Reading a minibinder interface on a DUF924 protein

An arginine stands among the exposed hydrophobic side chains of this helical site, offering a binder both a charged tip to pair with and a long stem to lean against. The target is a DUF924 domain-containing protein from Alphaproteobacteria, and the binder is a 66-residue minibinder that meets it with two helices. All structures and binding effects here are computed, not measured.

Target sequence: MCKNLPFNAVLNFWFSEISPKQWWKKDKFFDQLLINRFLNYHILAVENKLINWRSLSKGRLAEIILIDQFSRNIYRNKPEAFKYDYLALELARDLLFLGLHEKLNKFEKVFAFMPFMHSENINDQIISLNLFGELNLIENFRSALKHFIIIRKFNRFPHRNKILNRISTVEEINFLKSTGNSF

Starting binder sequence: STRVMLALKQQAKKHVRAARAIFSRRYAARGGGEGAEDDEEMFAEYKEVMDYIDEVEKEAKEELAK

Computed backbone of the complex, before any changes:
């Protein structure tokens, strides 16, 4: 009997059912599909009720994706898109501390490490540079560099200011005028 | 701790250098065609990160020497 673990539904969806183009695309129909299928799992994840998934590397990865990635689809343009980043980051720290990331392939590692790239803490950004530097995925490393530069300059992501009701500085306003959207 | 973070910063510096070398080879392989704005921004990004890491390393070494 396959011990078919519920987290495989998340992983099969993210890595097999959709194309990689969907990972980085704004798409309201994709957001609704994700809500319809995974909102209940997402809610369990942010309520810290998927502890039994954490015994396996892939279970922790699925939980990280449910929090870090799915929040951004479910709560697009809302504060809740970022509200639970701290949970995903702690799961990612534990994954590294326990050595569980070693069982993940390169693309699984991208999403396991993404909470570090999404952090507004400069020390987490240093960790992000190291993690993505080891992956040999050069475009992802350039993305890590861009995130690092922003946190070094502003100690936060100015693109989140409006969503989070944070008043932008003049320097942040000028930055936003000269750039597009960011993660 | 300060010593752990210093080691992580030094390791990140190695990754930045390696990535810069890769992008330099990609730029040369394209024959240096237009796209110069994106390439110039990219190399400025590497310099900015390297300068920051050097600055923080200096501050950390001064703190540890006390």
């Amino acid at each position: 009997m396959c011990k078919n673990l519920p987290f495989n539904a998340v992983l099969n969806f993210w890595f097999s059912e959709i194309s990689p183009k969907q990972w980085w695309k704004k798409d309201k129909f994709f957001d609704q599909l994700l809500i319809n299928r995974f909102l209940n799992y997402h809610i369990l994840a942010v309520e810290n009720k998927l502890i039994n998934w954490r015994s396996l590397s892939k279970g922790r990865l699925a939980e990280i994706i449910l929090i870090d990635q799915f929040s951004r689809n479910i709560y697009r343009n809302k504060p809740e898109a970022f509200k639970y980043d701290y949970l995903a980051l702690e799961l990612a720290r534990d994954l590294l501390f326990l050595g569980l990331h070693e069982k993940l392939n390169k693309f699984e590692k991208v999403f396991a490490f993404m909470p570090f790239m999404h952090s507004e803490n400069i020390n987490d950004q240093i960790i992000s540079l190291n993690l993505f530097g080891e992956l040999n995925l050069i475009e992802n490393f350039r993305s890590a560099l861009k995130h690092f530069i922003i946190i070094r300059k502003f100690n936060r992501f100015p693109h989140r200011n409006k969503i989070l009701n944070r008043i932008s500085t003049v320097e942040e306003i000028n930055f936003l005028k000269s750039t597009g959207n960011s993660f | 701790s300060t010593r752990v973070m210093l080691a992580l910063k030094q390791q990140a510096k190695k990754h930045v250098r390696a990535a810069r070398a890769i992008f330099s080879r990609r730029y040369a392989a394209r024959g240096g065609g237009e796209g110069a704005e994106d390439d110039e921004e990219m190399f400025a990004e590497y310099k900015e990160v390297m300068d920051y890491i050097d600055e923080v390393e200096k501050e950390a070494k001064e703190e540890l020497a006390k």

Every edit is made in the binder, and every residue numbered above 100 belongs to the target. Each design is compared with the baseline, the best design so far, which is initially the starting binder.

Design 1. What does F23->V do in the binder's first helix?

Prediction: The design comes out far behind. F23 rests against target I138 and R142, whereas with valine the binder cannot be placed with confidence. Losing the ring may remove support that this baseline needs, but there are no reliable new contacts to check.

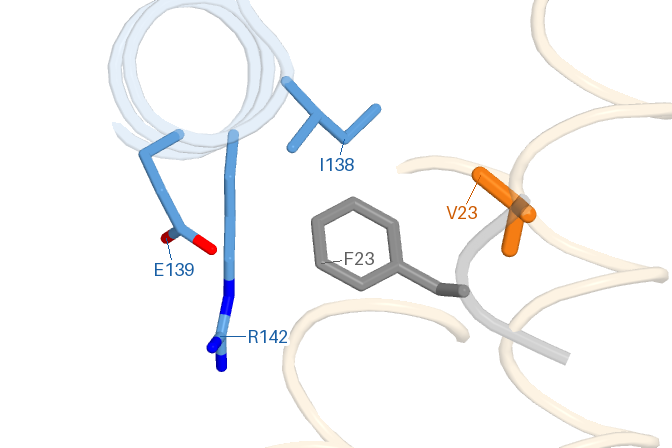
F23->V laid onto the baseline pose, with the old side chain gray, the new one orange, and target I138, E139 and R142 blue. The close-ups each come from a single predicted structure, whose polar contacts are dashed; some don't hold up in repeat predictions, and the text doesn't count them.

Design 2. How does K9->Y, earlier in the same helix, fare?

Prediction: This edit is strongly beneficial, and Y9 enters the baseline. Lysine and tyrosine both contact target I126, but a broad ring plausibly covers that hydrophobic side chain better than a flexible, charged one. Binder L8 also replaces M5 against I126, while binder Y52 leaves I122.

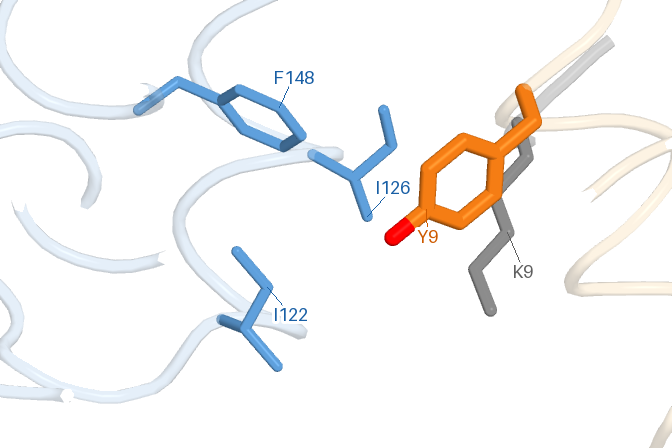
K9->Y with target I122, I126 and F148.

Design 3. What follows from M42->Q in the second helix?

Prediction: The effect is strongly deleterious. Methionine lies against target R142, while glutamine only grazes I138 and E139, and the binder adopts a different pose. A polar amide may be a poor substitute for methionine along the arginine's stem.

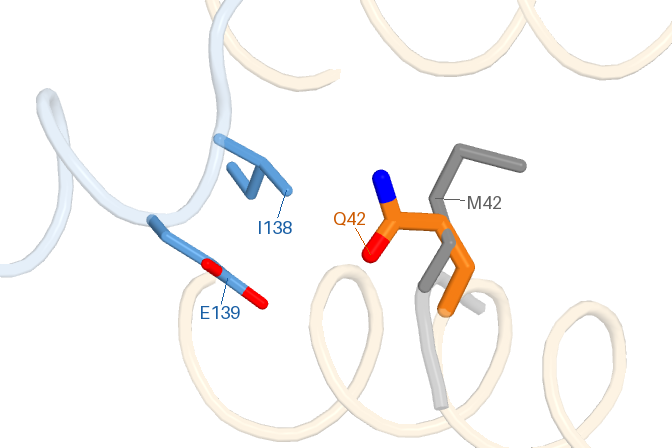
M42->Q with target I138 and E139, the old binder laid onto the new pose.

Design 4. What is the effect of Y52->D, farther along the second helix?

Prediction: It is neutral, so Y52 stays. Aspartate keeps the tyrosine's contacts with target F148 and R152, and its charge near that arginine may offset the lost ring. Elsewhere, binder M5 gains contacts with I126 and I127, while binder E45 loses its salt bridge to R142.

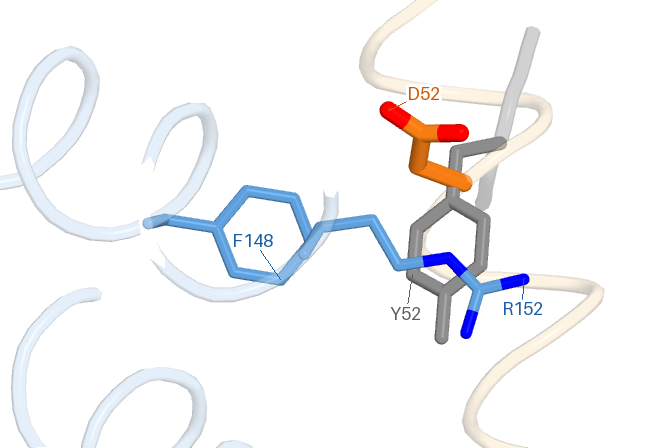
Y52->D with target F148 and R152.

Design 5. How does the second helix respond to V49->A?

Prediction: The design comes out level with the baseline, which keeps V49. Valine touches target L145, F148 and I149, and alanine reaches only F148. New contacts from binder Y52 to I122 and from binder I53 to I126 and F148 may make up the difference.

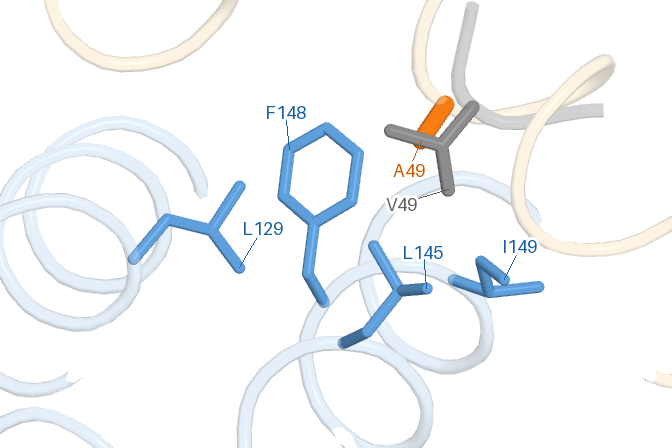
V49->A with target L129, L145, F148 and I149.

Design 6. What happens with Y46->L, one turn back?

Prediction: The design comes out ahead, and L46 joins Y9 in the baseline. Both side chains sit against target L145, but leucine may fit this aliphatic neighbor more comfortably than a bulky ring with a hydroxyl. Binder D38 also gains a salt bridge to R142, and binder E48 now touches I149.

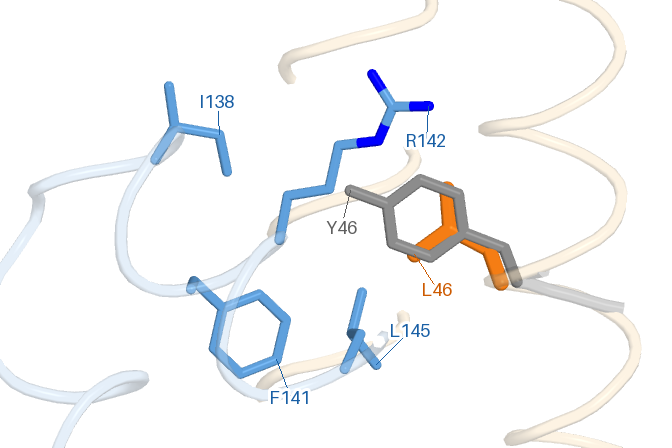
Y46->L with target I138, F141, R142 and L145.

Design 7. Where does M42->H leave the design?

Prediction: It comes out about even, and M42 remains. Histidine lies against target R142 as methionine does and adds a hydrogen bond to it. Losses in the first helix may cancel that gain, since binder H15 gives up its hydrogen bond to the G133 backbone and binder F23 leaves I138.

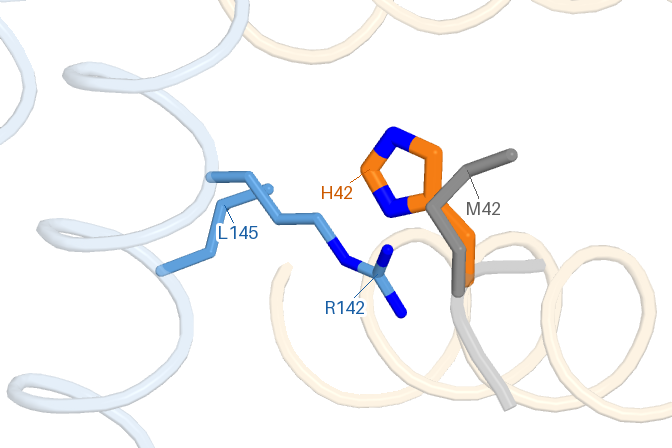
M42->H with target R142 and L145.

Design 8. What does Y9->L do in the first helix?

Prediction: The edit is deleterious, so tyrosine stays. Leucine still touches target I126, although binder L8 no longer does. That L8 contact also vanishes in neutral designs, so it explains little. With both lysine and leucine behind tyrosine, the likely preference is for a broad aromatic surface over hydrophobicity alone.

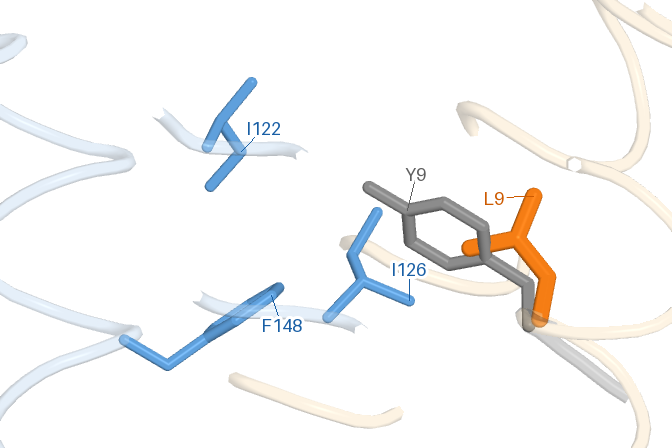
Y9->L with target I122, I126 and F148.

Design 9. How does R26->Y, late in the first helix, compare?

Prediction: This design comes out behind. Arginine forms a salt bridge with target E139, whereas tyrosine merely brushes I138. Binder H15 also loses its hydrogen bond to G133. The missing charge pair is a likely cause, and a new salt bridge from binder E48 to R152 apparently does not repay it.

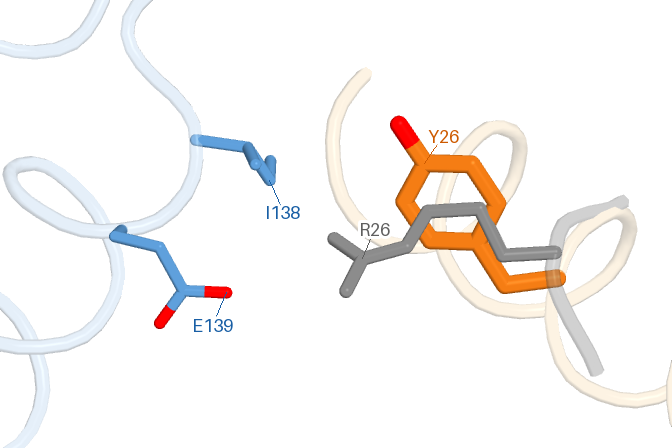
R26->Y with target I138 and E139.

Design 10. What comes of M42->F?

Prediction: The edit is neutral and is not carried forward. Phenylalanine keeps methionine's contact with target R142 and extends to I138 and L145. Meanwhile, binder I22 leaves I138 and binder R26 loses its salt bridge to E139, so the ring seems to trade one set of interactions for another.

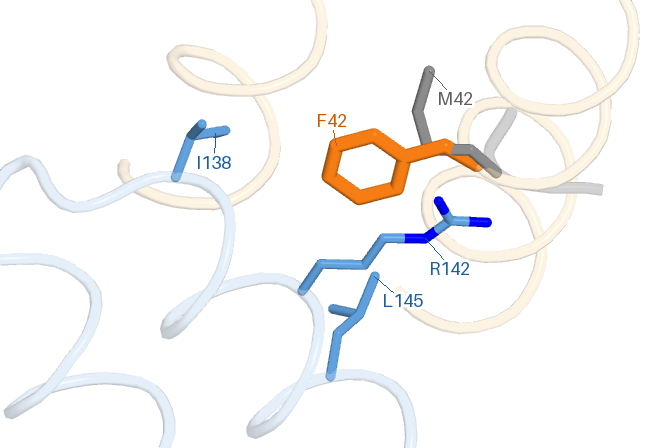
M42->F with target I138, R142 and L145.

Design 11. What does F23->V do in the baseline carrying Y9 and L46?

Prediction: Here it is beneficial, and V23 enters the baseline. Valine keeps the contact with target I138 but gives up R142. That arginine gains a salt bridge from binder E41, and binder M42 now reaches I138, suggesting that the smaller side chain lets its neighbors settle in.

The same edit comes out far behind in the prediction for design 1. Y9 and L46 may steady the interface enough to make the ring dispensable, though the comparison cannot separate their contributions.

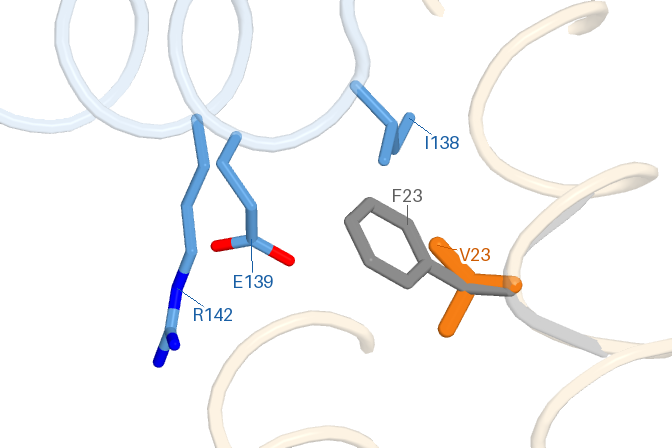
F23->V with target I138, E139 and R142.

Design 12. What is the effect of E48->D in the second helix?

Prediction: The two designs come out level, and E48 stays. Glutamate touches target I149 and pairs with K153, while the shorter aspartate pairs with R152 instead. These adjacent positive residues seem to offer either acid a partner.

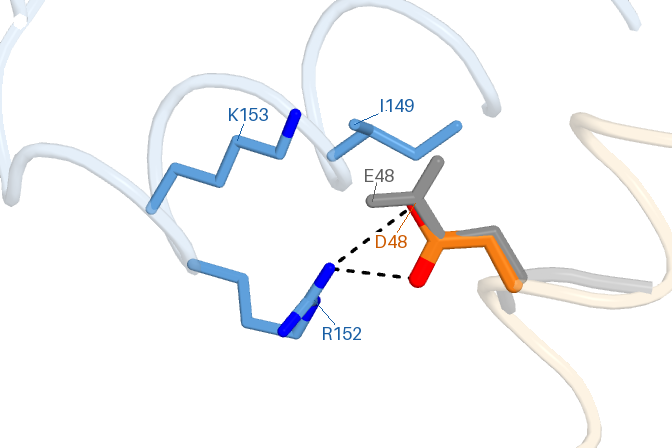
E48->D with target I149, R152 and K153.

Design 13. How does the first helix respond to A19->G?

Prediction: The effect is neutral, and the baseline keeps alanine. Its methyl group rests on target F141, whereas glycine hardly reaches F141 or I138. This small contact appears to contribute little.

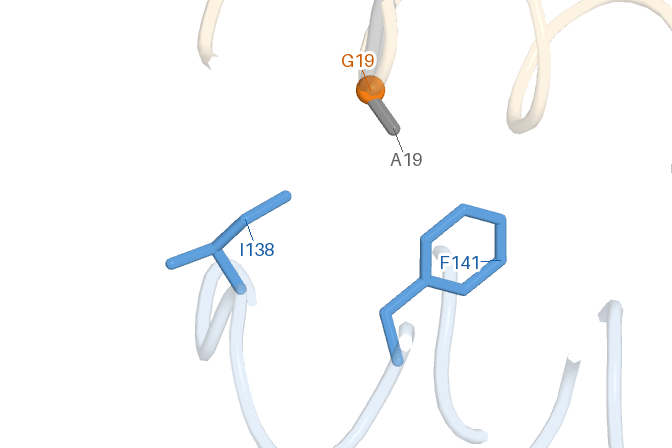
A19->G with target I138 and F141.

Design 14. What happens with A12->E, two turns earlier?

Prediction: The design comes out far behind. A12 makes a backbone hydrogen bond with target N130, and the glutamate variant has no dependable bound arrangement. The helix probably passes too close to the target here to house a long, charged side chain, though no new contacts confirm this.

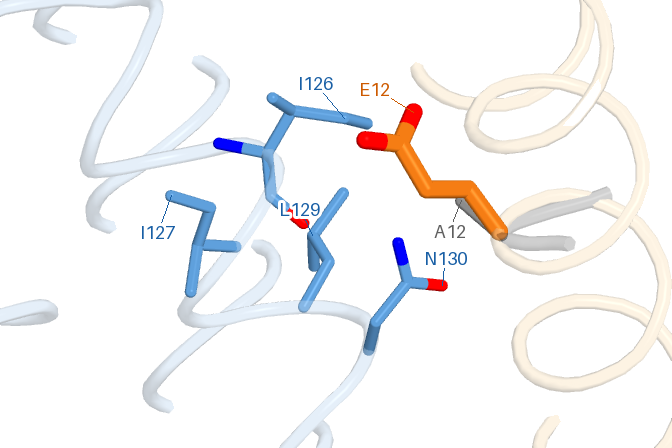
A12->E laid onto the baseline pose, with target I126, I127, L129 and N130.

Design 15. How does E41->I fare in the second helix?

Prediction: It is neutral, leaving E41 in place. The salt bridge to target R142 gives way to a glancing contact from isoleucine. Binder E45 still pairs with R142, which may make a second acid unnecessary.

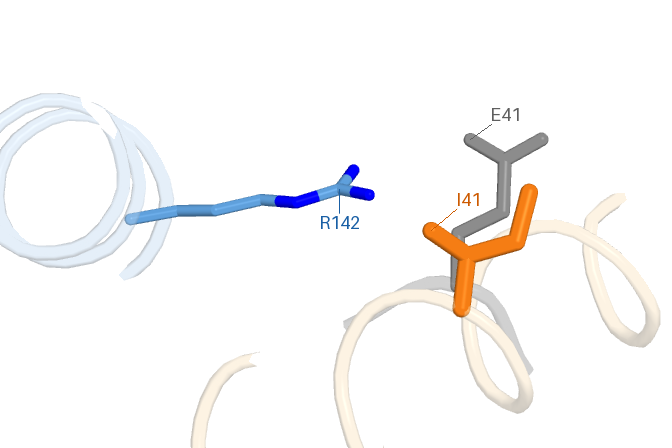
E41->I with target R142.

Design 16. What follows from V49->W?

Prediction: This edit is strongly deleterious. Tryptophan keeps valine's contacts with target L145 and I149, loses F148, and spreads to R142 and K146. Despite some gains elsewhere, binder I22 leaves I138, E41 loses its salt bridge to R142, and E45 leaves K146. Since alanine is tolerated here, excess bulk disturbing the neighbors is the likely problem.

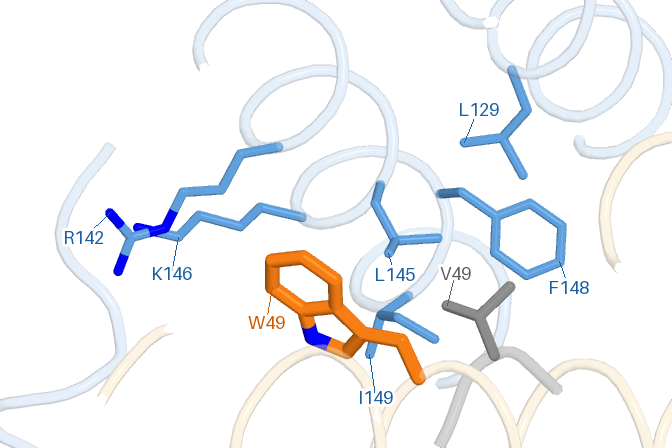
V49->W with target R142, L145, K146, F148 and I149.

Design 17. What does M42->F do in the baseline carrying V23?

Prediction: The design again comes out level, and M42 stays. Methionine already touches target I138 and R142, and phenylalanine adds L145. In exchange, binder V23 leaves I138 and binder E41 loses its salt bridge to R142, which may cancel the gain.

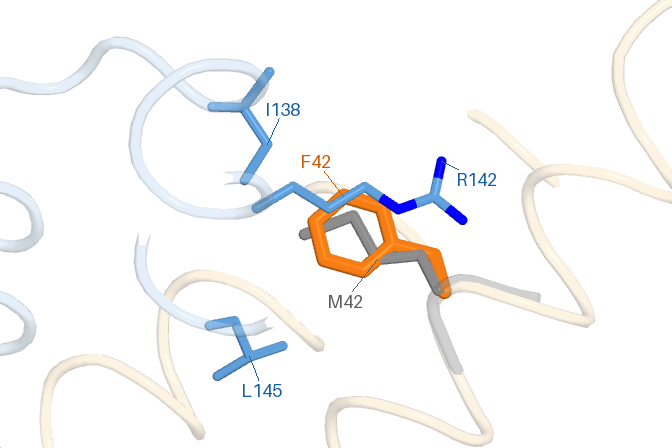
M42->F with target I138, R142 and L145.

The best overall is design 11, which carries K9->Y, Y46->L and F23->V. It comes out far ahead of the starting binder in the prediction, and its interface is modelled with confidence.

Final binder sequence: STRVMLALYQQAKKHVRAARAIVSRRYAARGGGEGAEDDEEMFAELKEVMDYIDEVEKEAKEELAK

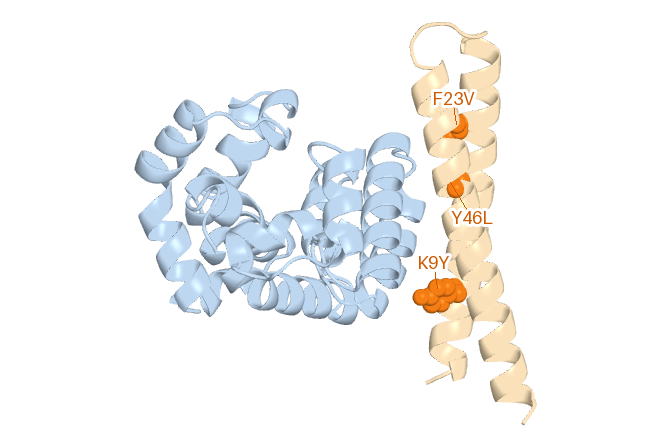
The whole final complex, with the target pale blue, the binder pale orange, and the side chains changed by K9->Y, F23->V and Y46->L as orange spheres.

On the binder's first helix, the predictions favor tyrosine over lysine or leucine at position 9, against target I126, and a small residue at 12, beside N130. They also favor arginine at 26 to pair with E139. Valine at 23 is preferred against I138, but only in the tested background containing Y9 and L46. Binder H15 spans N130, G133, E134 and F141, though no edit tests its importance.

On the second helix, the predictions favor leucine at 46 against target L145 and a compact side chain at 49, where valine meets L145, F148 and I149. Position 42 accepts methionine, histidine or phenylalanine, each of which lies against R142. Binder acids complement R142, R152 and K153, with some freedom at positions 41 and 48. The edits predicted to be most deleterious, and so the ones to avoid, are glutamate at 12, glutamine at 42, tryptophan at 49, and valine at 23 in the otherwise unchanged starting binder.